Designing a minibinder against a 3-hydroxyacyl-CoA dehydrogenase domain protein

The target is a 3-hydroxyacyl-CoA dehydrogenase NAD-binding domain-containing protein from Hyphomicrobiales.

Target sequence: MFKTIGIIGAGQMGCGIAQVSASAGYKVHIYDLTQDRIERGLATINGNLARHVTSGKMTDEERSSTLSLISGSADINDLASSDLVIEAATEDESVKRKIYATVCPVLKPEAIIAT

Starting binder sequence: SRTEKFKALFDIVPELFKEYLKLFEGEEVELEEEFFEDDNGNIVAGSATIYDKNGNILMTLDIYLNENFPEFQ

Modelled complex:
């Protein structure tokens, strides 16, 4: 059963996709180059979910469940179990190619990559 | 089969982006999907085009199996 989504990039789009994916019940791992970026991205997701609870769009239990599905690291090997990887880090083609050269060898052959 | 597995996983991606656009940008969107075959009829890639309510393209998603990624040998 498909359950795990990897996200490359802890920017605004990457974090938003991670949040949506976890709210749908997928296990999500966010990868970026530094732990500082990961910590900022996770804080953004936490803040977005807290605002949803305050506004009545989400219960605190739903927030807790969503957060429990999201992890992040600066270790590319943590993406190895992903069934689907979404690249949300850059629009620069030369940077995209470097990212793919680093990521594709660690992923399953049957994994799907969206960019 | 690989084609069936690819199609099942493919459909997840545009739906996640559709929900993202709804929640973070307030956009209700339409999807158009296209699959690409090799000379043997095997699905090797796909794309999804996301349109706003006016018919303008908001984004295009390119989706590959890892083993079929163009720069991976």
């Amino acid at each position: 059963m498909f359950k795990t989504i990897g996200i490359i990039g802890a920017g605004q789009m990457g974090c938003g996709i991670a949040q949506v994916s976890a709210s749908a019940g997928y296990k999500v791992h966010i990868y970026d180059l530094t732990q500082d970026r990961i910590e900022r991205g996770l804080a953004t997701i936490n803040g977005n979910l807290a605002r949803h609870v305050t506004s009545g769009k989400m219960t605190d239990e739903e927030r807790s469940s969503t957060l429990s599905l999201i992890s992040g690291s600066a270790d590319i090997n943590d993406l190895a179990s992903s069934d689907l990887v979404i690249e949300a880090a850059t629009e620069d083609e030369s940077v995209k190619r470097k990212i793919y050269a680093t990521v594709c060898p660690v992923l399953k052959p049957e994994a799907i990559i969206a960019t | 089969s690989r084609t069936e597995k690819f199609k099942a996983l493919f459909d997840i991606v545009p739906e996640l982006f559709k929900e993202y656009l709804k929640l973070f940008e307030g956009e209700e969107v339409e999807l158009e999907e296209e699959f690409f075959e090799d000379d043997n009829g095997n699905i090797v890639a796909g794309s999804a085009t996301i349109y706003d309510k006016n018919g303008n393209i908001l984004m295009t998603l390119d989706i590959y199996l890892n083993e079929n990624f163009p720069e991976f040998q």

Every structure and every change in binding described here is predicted, not measured.

Problem: Is the Y20H+F69R variant a predicted improvement over the starting binder, our baseline?

Solution: No, it is on par, and the baseline stays. In the binder's first helix, histidine covers the same target residues as Y20: M13, G16 and I17. In the second helix, R69 keeps target C104 but loses Y100 and I113. Binder F72 picks up target R97 and Y100, and binder L65 reaches target I112, which may compensate.

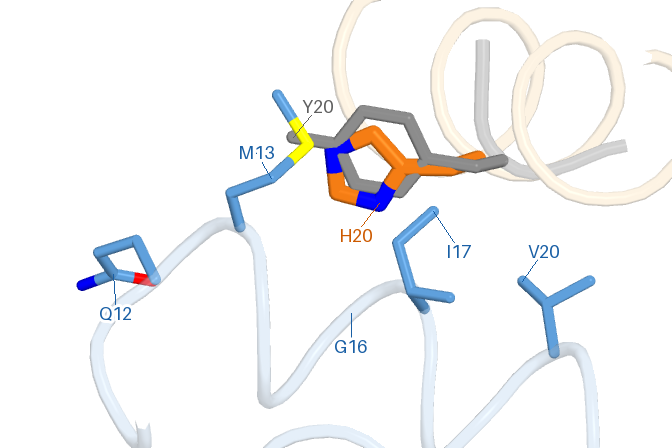
Y20H near target M13, G16 and I17, with the old side chain gray, the new one orange and target residues blue. In every panel, a dashed line is a polar contact in that particular model; some don't hold up in repeat predictions, and the text doesn't count them.

Problem: Does L9G+F17H strengthen or weaken the modelled complex?

Solution: It strengthens it in the model and becomes the baseline. Glycine gives up most of the leucine's contact with target F2 and I112, while binder A8 now meets target F2. Histidine keeps the phenylalanine's contacts with target I17 and I86. Losing bulk may let the first helix settle closer, but neither substitution can be credited separately.

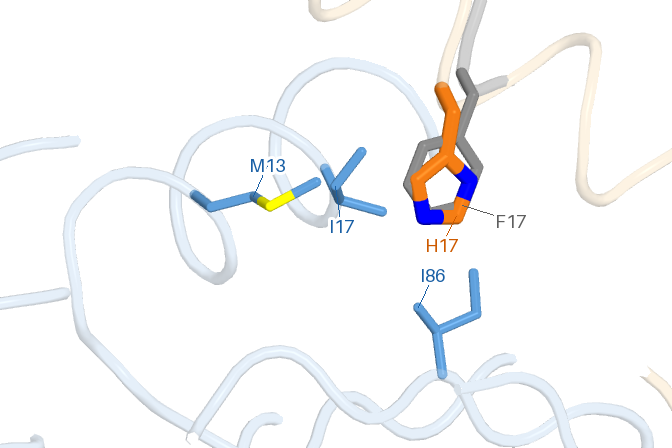
F17H beside target M13, I17 and I86.

Problem: Can you tell whether F24Y+E67S damages the predicted interface?

Solution: Binding is expected to hold, and the baseline stays. Binder Y24 keeps target G16, reaches N48 and hydrogen-bonds to Q19. Binder S67 adds a hydrogen bond to the backbone of target P109. Meanwhile, binder A8 and N66 lose their packing against target F2 and P109, respectively. New hydrogen bonds may gain little when they replace bonds to water.

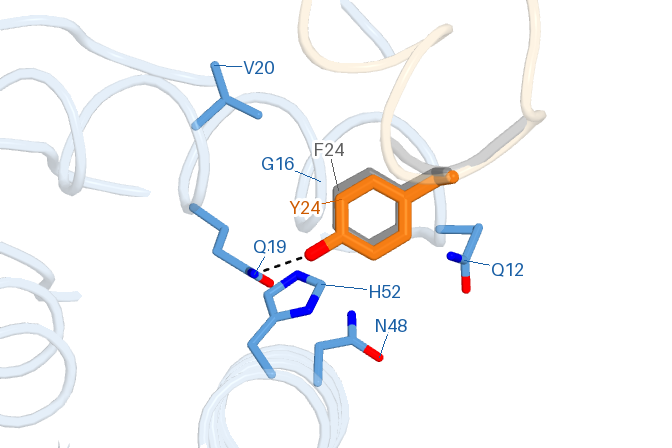
F24Y with target G16, Q19 and N48.

Problem: Evaluate H17L+E67N: is the predicted binder better, worse or equivalent?

Solution: It is predicted to be worse and is dropped. Binder L17 still touches target I17 but loses I86, while binder N67 preserves the contacts with target P109. A flat ring, whether histidine or phenylalanine, may bridge those isoleucines better than leucine does, though this step does not isolate that effect.

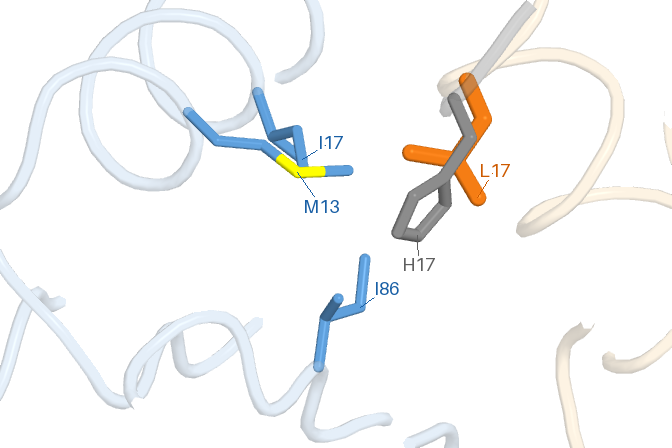
H17L beside target M13, I17 and I86.

Problem: True or false: K5F+G9Y makes this a weaker binder in the prediction.

Solution: True, predicted binding becomes far weaker, and the baseline stays. Binder K5 and G9 only graze target F2 and I112. The variant cannot be placed reliably, so its contacts are unknown. The added rings may crowd this end of the first helix against the target.

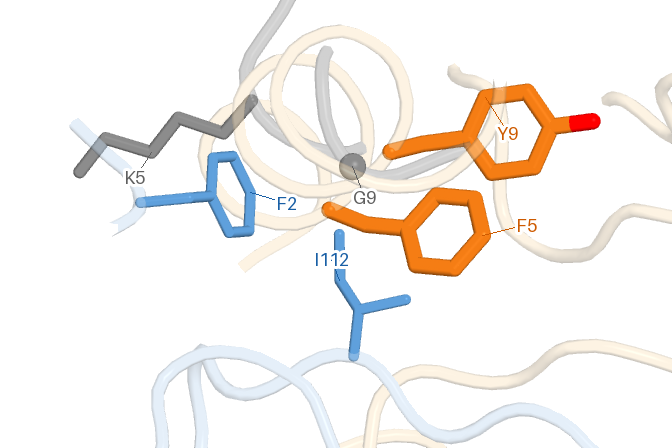
K5F+G9Y laid onto the baseline's pose, near target F2 and I112.

Problem: Is F6W+G9L expected to improve on the baseline?

Solution: No, it is a large predicted setback and is discarded. In the baseline, binder F6 rests against target I112, with binder G9 nearby. The variant has no dependable bound arrangement. The starting design accommodates leucine at position 9, so its size alone is an incomplete explanation; the tryptophan or the changed background may matter.

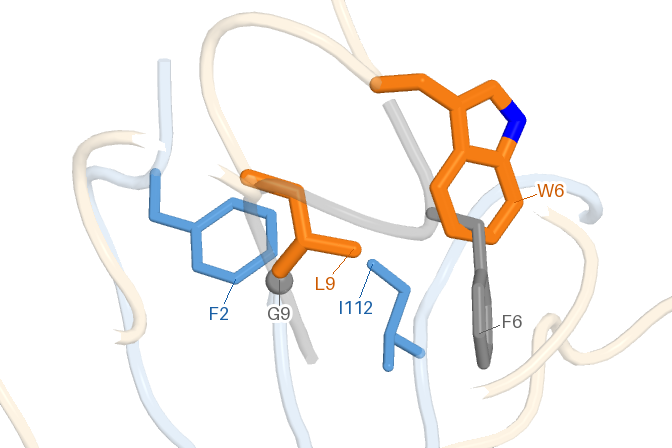
F6W+G9L near target F2 and I112.

Problem: Does G9V+F69N strengthen or weaken the computed complex?

Solution: It greatly weakens predicted binding and is not kept. Valine adds a branched side chain near target F2 and I112, while asparagine replaces the ring lying against target Y100 and C104. Either could hurt, but the variant's placement is too uncertain to say.

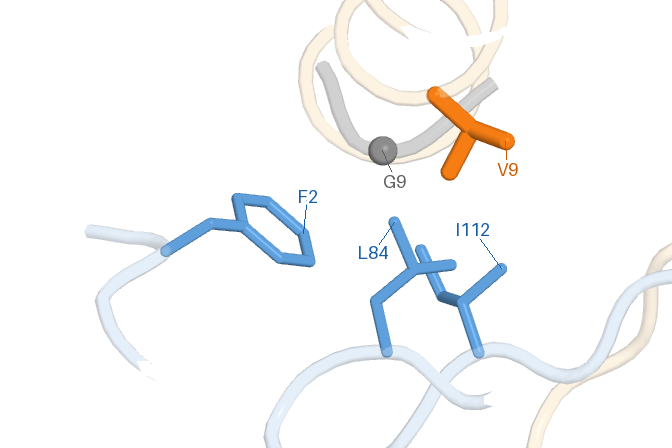
G9V laid onto the baseline's pose, near target F2, L84 and I112.

Problem: Would you expect L16Q+L65A to damage the interface?

Solution: Yes, predicted binding suffers badly, and the baseline stays. Binder L16 lies against target V20 and S21, and binder L65, in the third strand, against target E110. Making one polar and shortening the other plausibly removes useful nonpolar surface, although no trustworthy structure is available to confirm it.

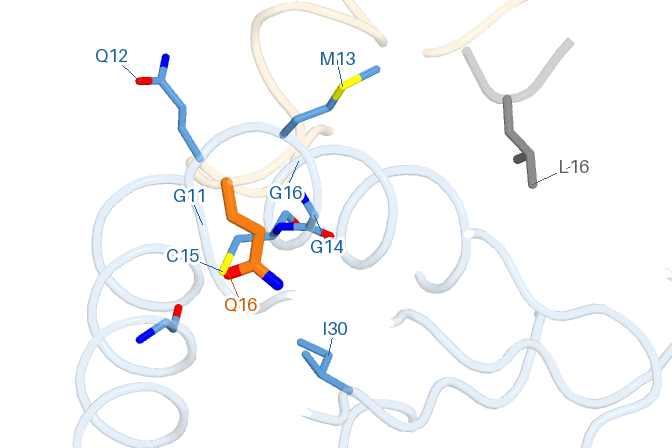
L16Q laid onto the baseline's pose, with target Q12, M13 and G16 among the residues drawn.

Problem: Evaluate K5H+E25F: better, worse or equivalent in predicted binding?

Solution: It is a far better binder by prediction and becomes the baseline. Where lysine only brushed the target, binder H5 fits against target F2 and E110 and hydrogen-bonds to the E110 backbone. Binder F24 also gains target Q19, while binder position 25 makes no lasting contact before or after. A compact ring with polar nitrogens seems suited to these target loops, but E25F could contribute indirectly.

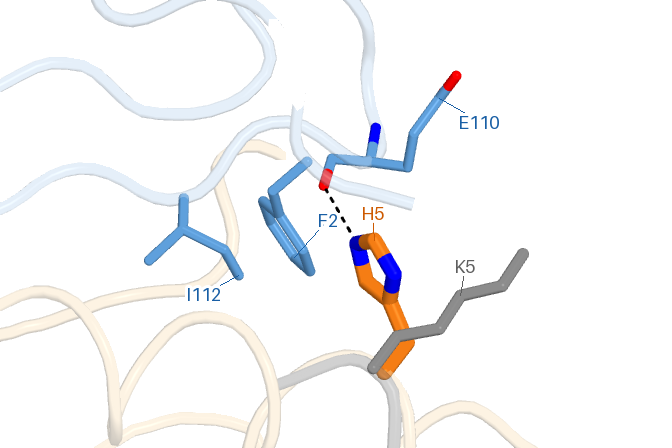
K5H with target F2, E110 and I112.

Problem: True or false: V13W+L61H weakens predicted binding.

Solution: False; computed binding barely shifts, and the baseline stays. Binder W13 keeps target A114 and trades L84 for M13, I17 and I86, while binder H61 settles against target T115. However, binder H17 loses target I17 and I86. The tryptophan appears largely to take over surface that the binder already covers.

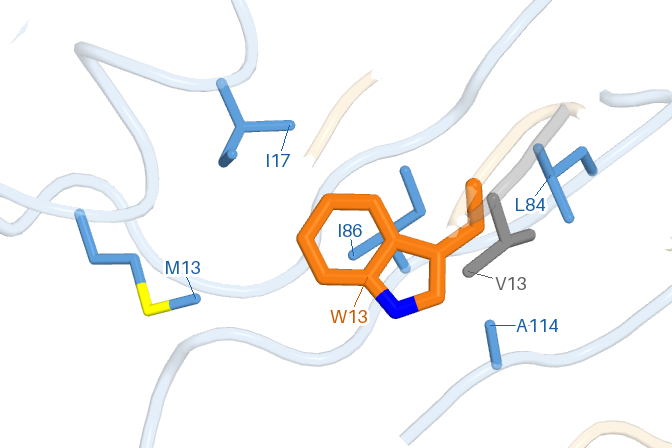
V13W among target M13, I17, L84, I86 and A114.

Problem: Is the Y64L+L65K variant a predicted improvement over the baseline?

Solution: No, it is predicted to be far worse and is dropped. In the baseline, binder Y64 pairs backbone to backbone with target I113, and binder L65 touches target E110 and I112. The variant has no reliable placement. Its side chains may support the strand pairing less well, particularly with a charge near target I112.

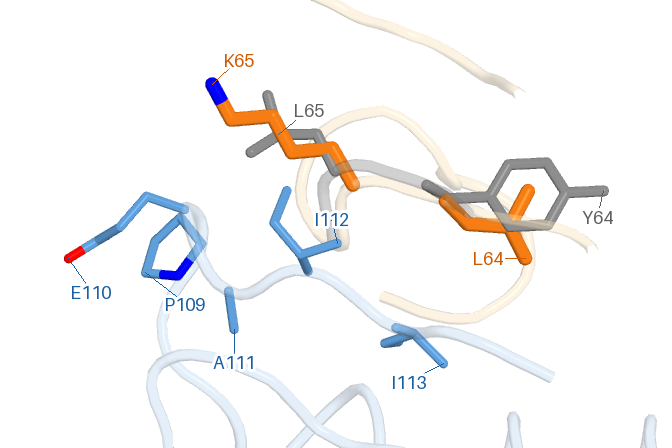
Y64L+L65K alongside target P109 through I113.

Problem: Does N66W+F69Y strengthen or weaken the modelled complex?

Solution: It weakens it in the model, so the baseline stays. Binder W66 packs broadly but loses the asparagine's hydrogen bond to the target C104 backbone, and binder E67 loses its backbone bond to target P109. Binder Y69 no longer holds target Y100 and C104. A new salt bridge from binder E71 to target R97 evidently does not offset the changes. Tryptophan may be too bulky for this target loop.

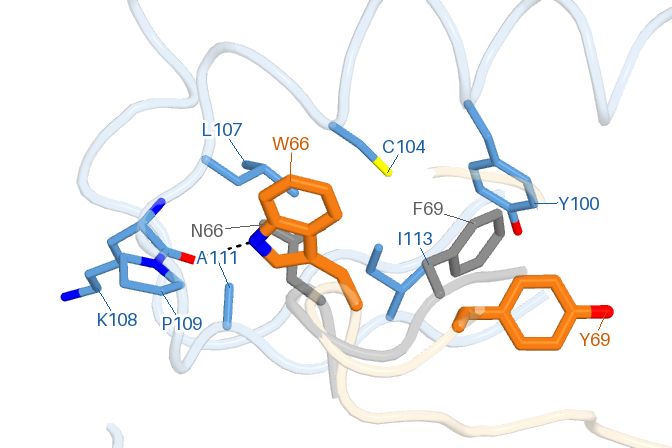
N66W+F69Y near target Y100, C104, K108 and P109.

Problem: Can you tell whether H5R+F69I damages the predicted interface?

Solution: Yes, binding is expected to suffer, and neither substitution is kept. Binder R5 still touches target E110 but loses F2 and the backbone hydrogen bond. Binder I69 keeps target C104 and exchanges Y100 for I113. Ring shape may matter at either position; placing a positive charge beside the glutamate yields no salt bridge here.

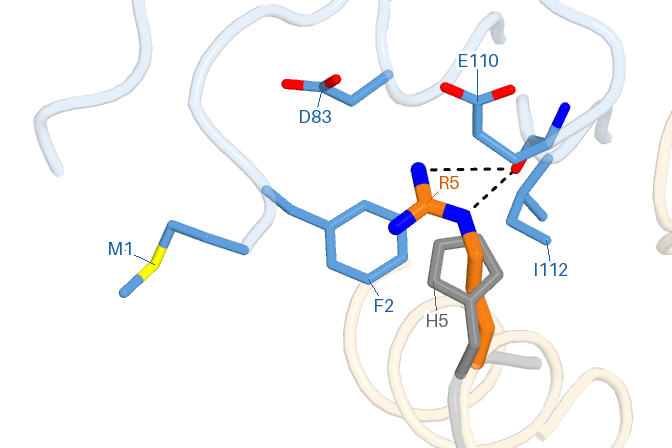
H5R near target F2, D83, E110 and I112.

Problem: Evaluate G9S+F69L: is the modelled binder better, worse or equivalent?

Solution: It is far worse by prediction, and the baseline stays. Binder S9 gains contact with target F2 and I112, but binder A8 loses target F2, and binder I12 loses target Y26 and L84. Binder L69 keeps target C104 without Y100. The first helix may have shifted, though these contacts do not fully explain so large a drop.

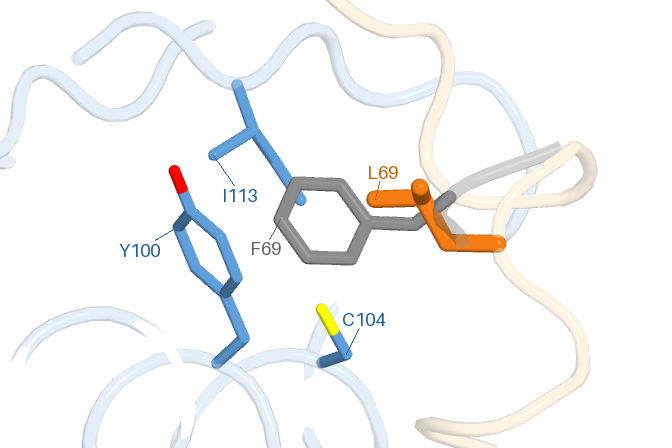
F69L beside target Y100, C104 and I113.

Problem: True or false: R2K+L23E makes this a weaker binder in the model.

Solution: False, it is predicted to bind more strongly and becomes the baseline. Binder L23 hardly reaches the target, whereas E23 lies against target V20, hydrogen-bonds to H52 and forms a salt bridge with K57. Binder position 2 has no persistent contact either way. Matching an acid to this basic patch is the likelier explanation, though the substitutions are not tested apart.

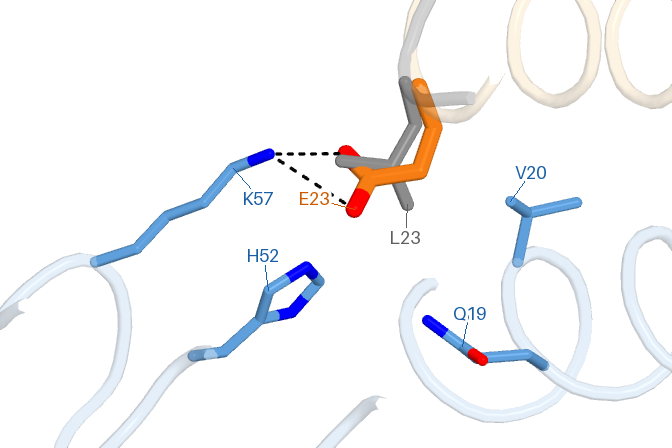
L23E with target Q19, V20, H52 and K57.

Problem: Is L65A+N66V a predicted improvement over the baseline?

Solution: No, predicted binding falls back, and the variant is dropped. Binder A65 gives up the leucine's packing against target E110 and I112. Binder V66 retains the backbone pairing with target A111, but its nonpolar side chain cannot hydrogen-bond to the backbone of target C104, L107 and K108. Binder F69 also loses target C104. Either substitution may be responsible.

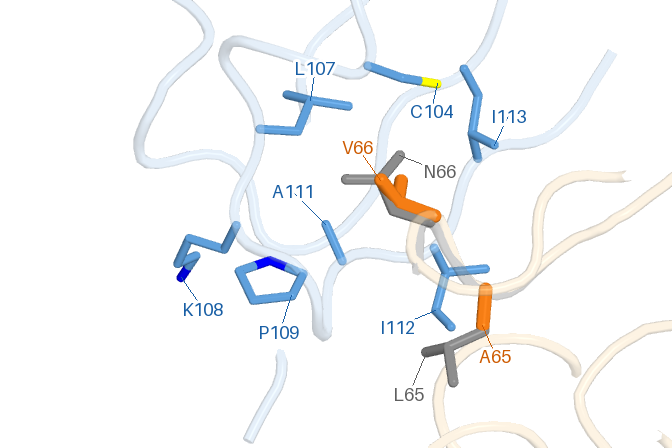
L65A+N66V near target C104, L107, K108, A111 and I112.

The best design carries R2K+K5H+L9G+F17H+L23E+E25F and is predicted to bind far better than the start.

Final binder sequence: SKTEHFKAGFDIVPELHKEYLKEFFGEEVELEEEFFEDDNGNIVAGSATIYDKNGNILMTLDIYLNENFPEFQ

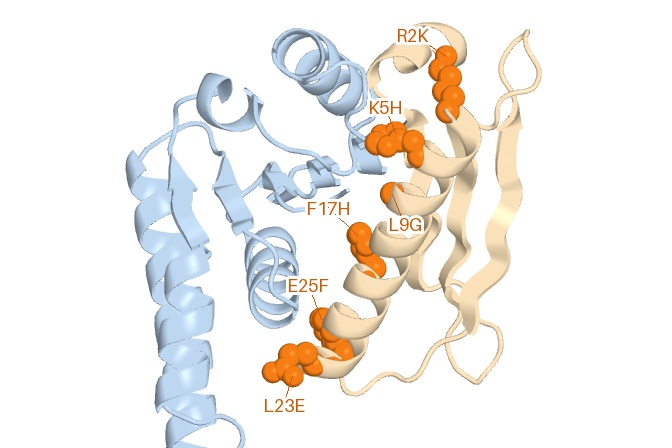
The final complex, with the target pale blue, the binder pale orange and side chains that differ from the start as orange spheres.

The predictions favor a first helix that covers the target's nonpolar surface with binder F6, I12, V13, L16, Y20 and F24. They favor histidine at binder position 5 for target F2 and E110, glycine at position 9, a ring at position 17 for target I17 and I86, and glutamate at position 23 for target H52 and K57. Farther along, binder D62 and Y64 pair with the target's strand, and the preferred side chains are a sizeable nonpolar one at position 65 and asparagine at position 66, which bonds to the target's backbone. Phenylalanine is the safest choice at binder position 69, although a variant with arginine holds level.

Because every step pairs substitutions, these preferences are inferences. The predictions argue against adding a side chain at binder position 9, shrinking or charging L65, and replacing N66 with a hydrophobic residue. They also give little reward for bulk that takes over a neighbor's contacts.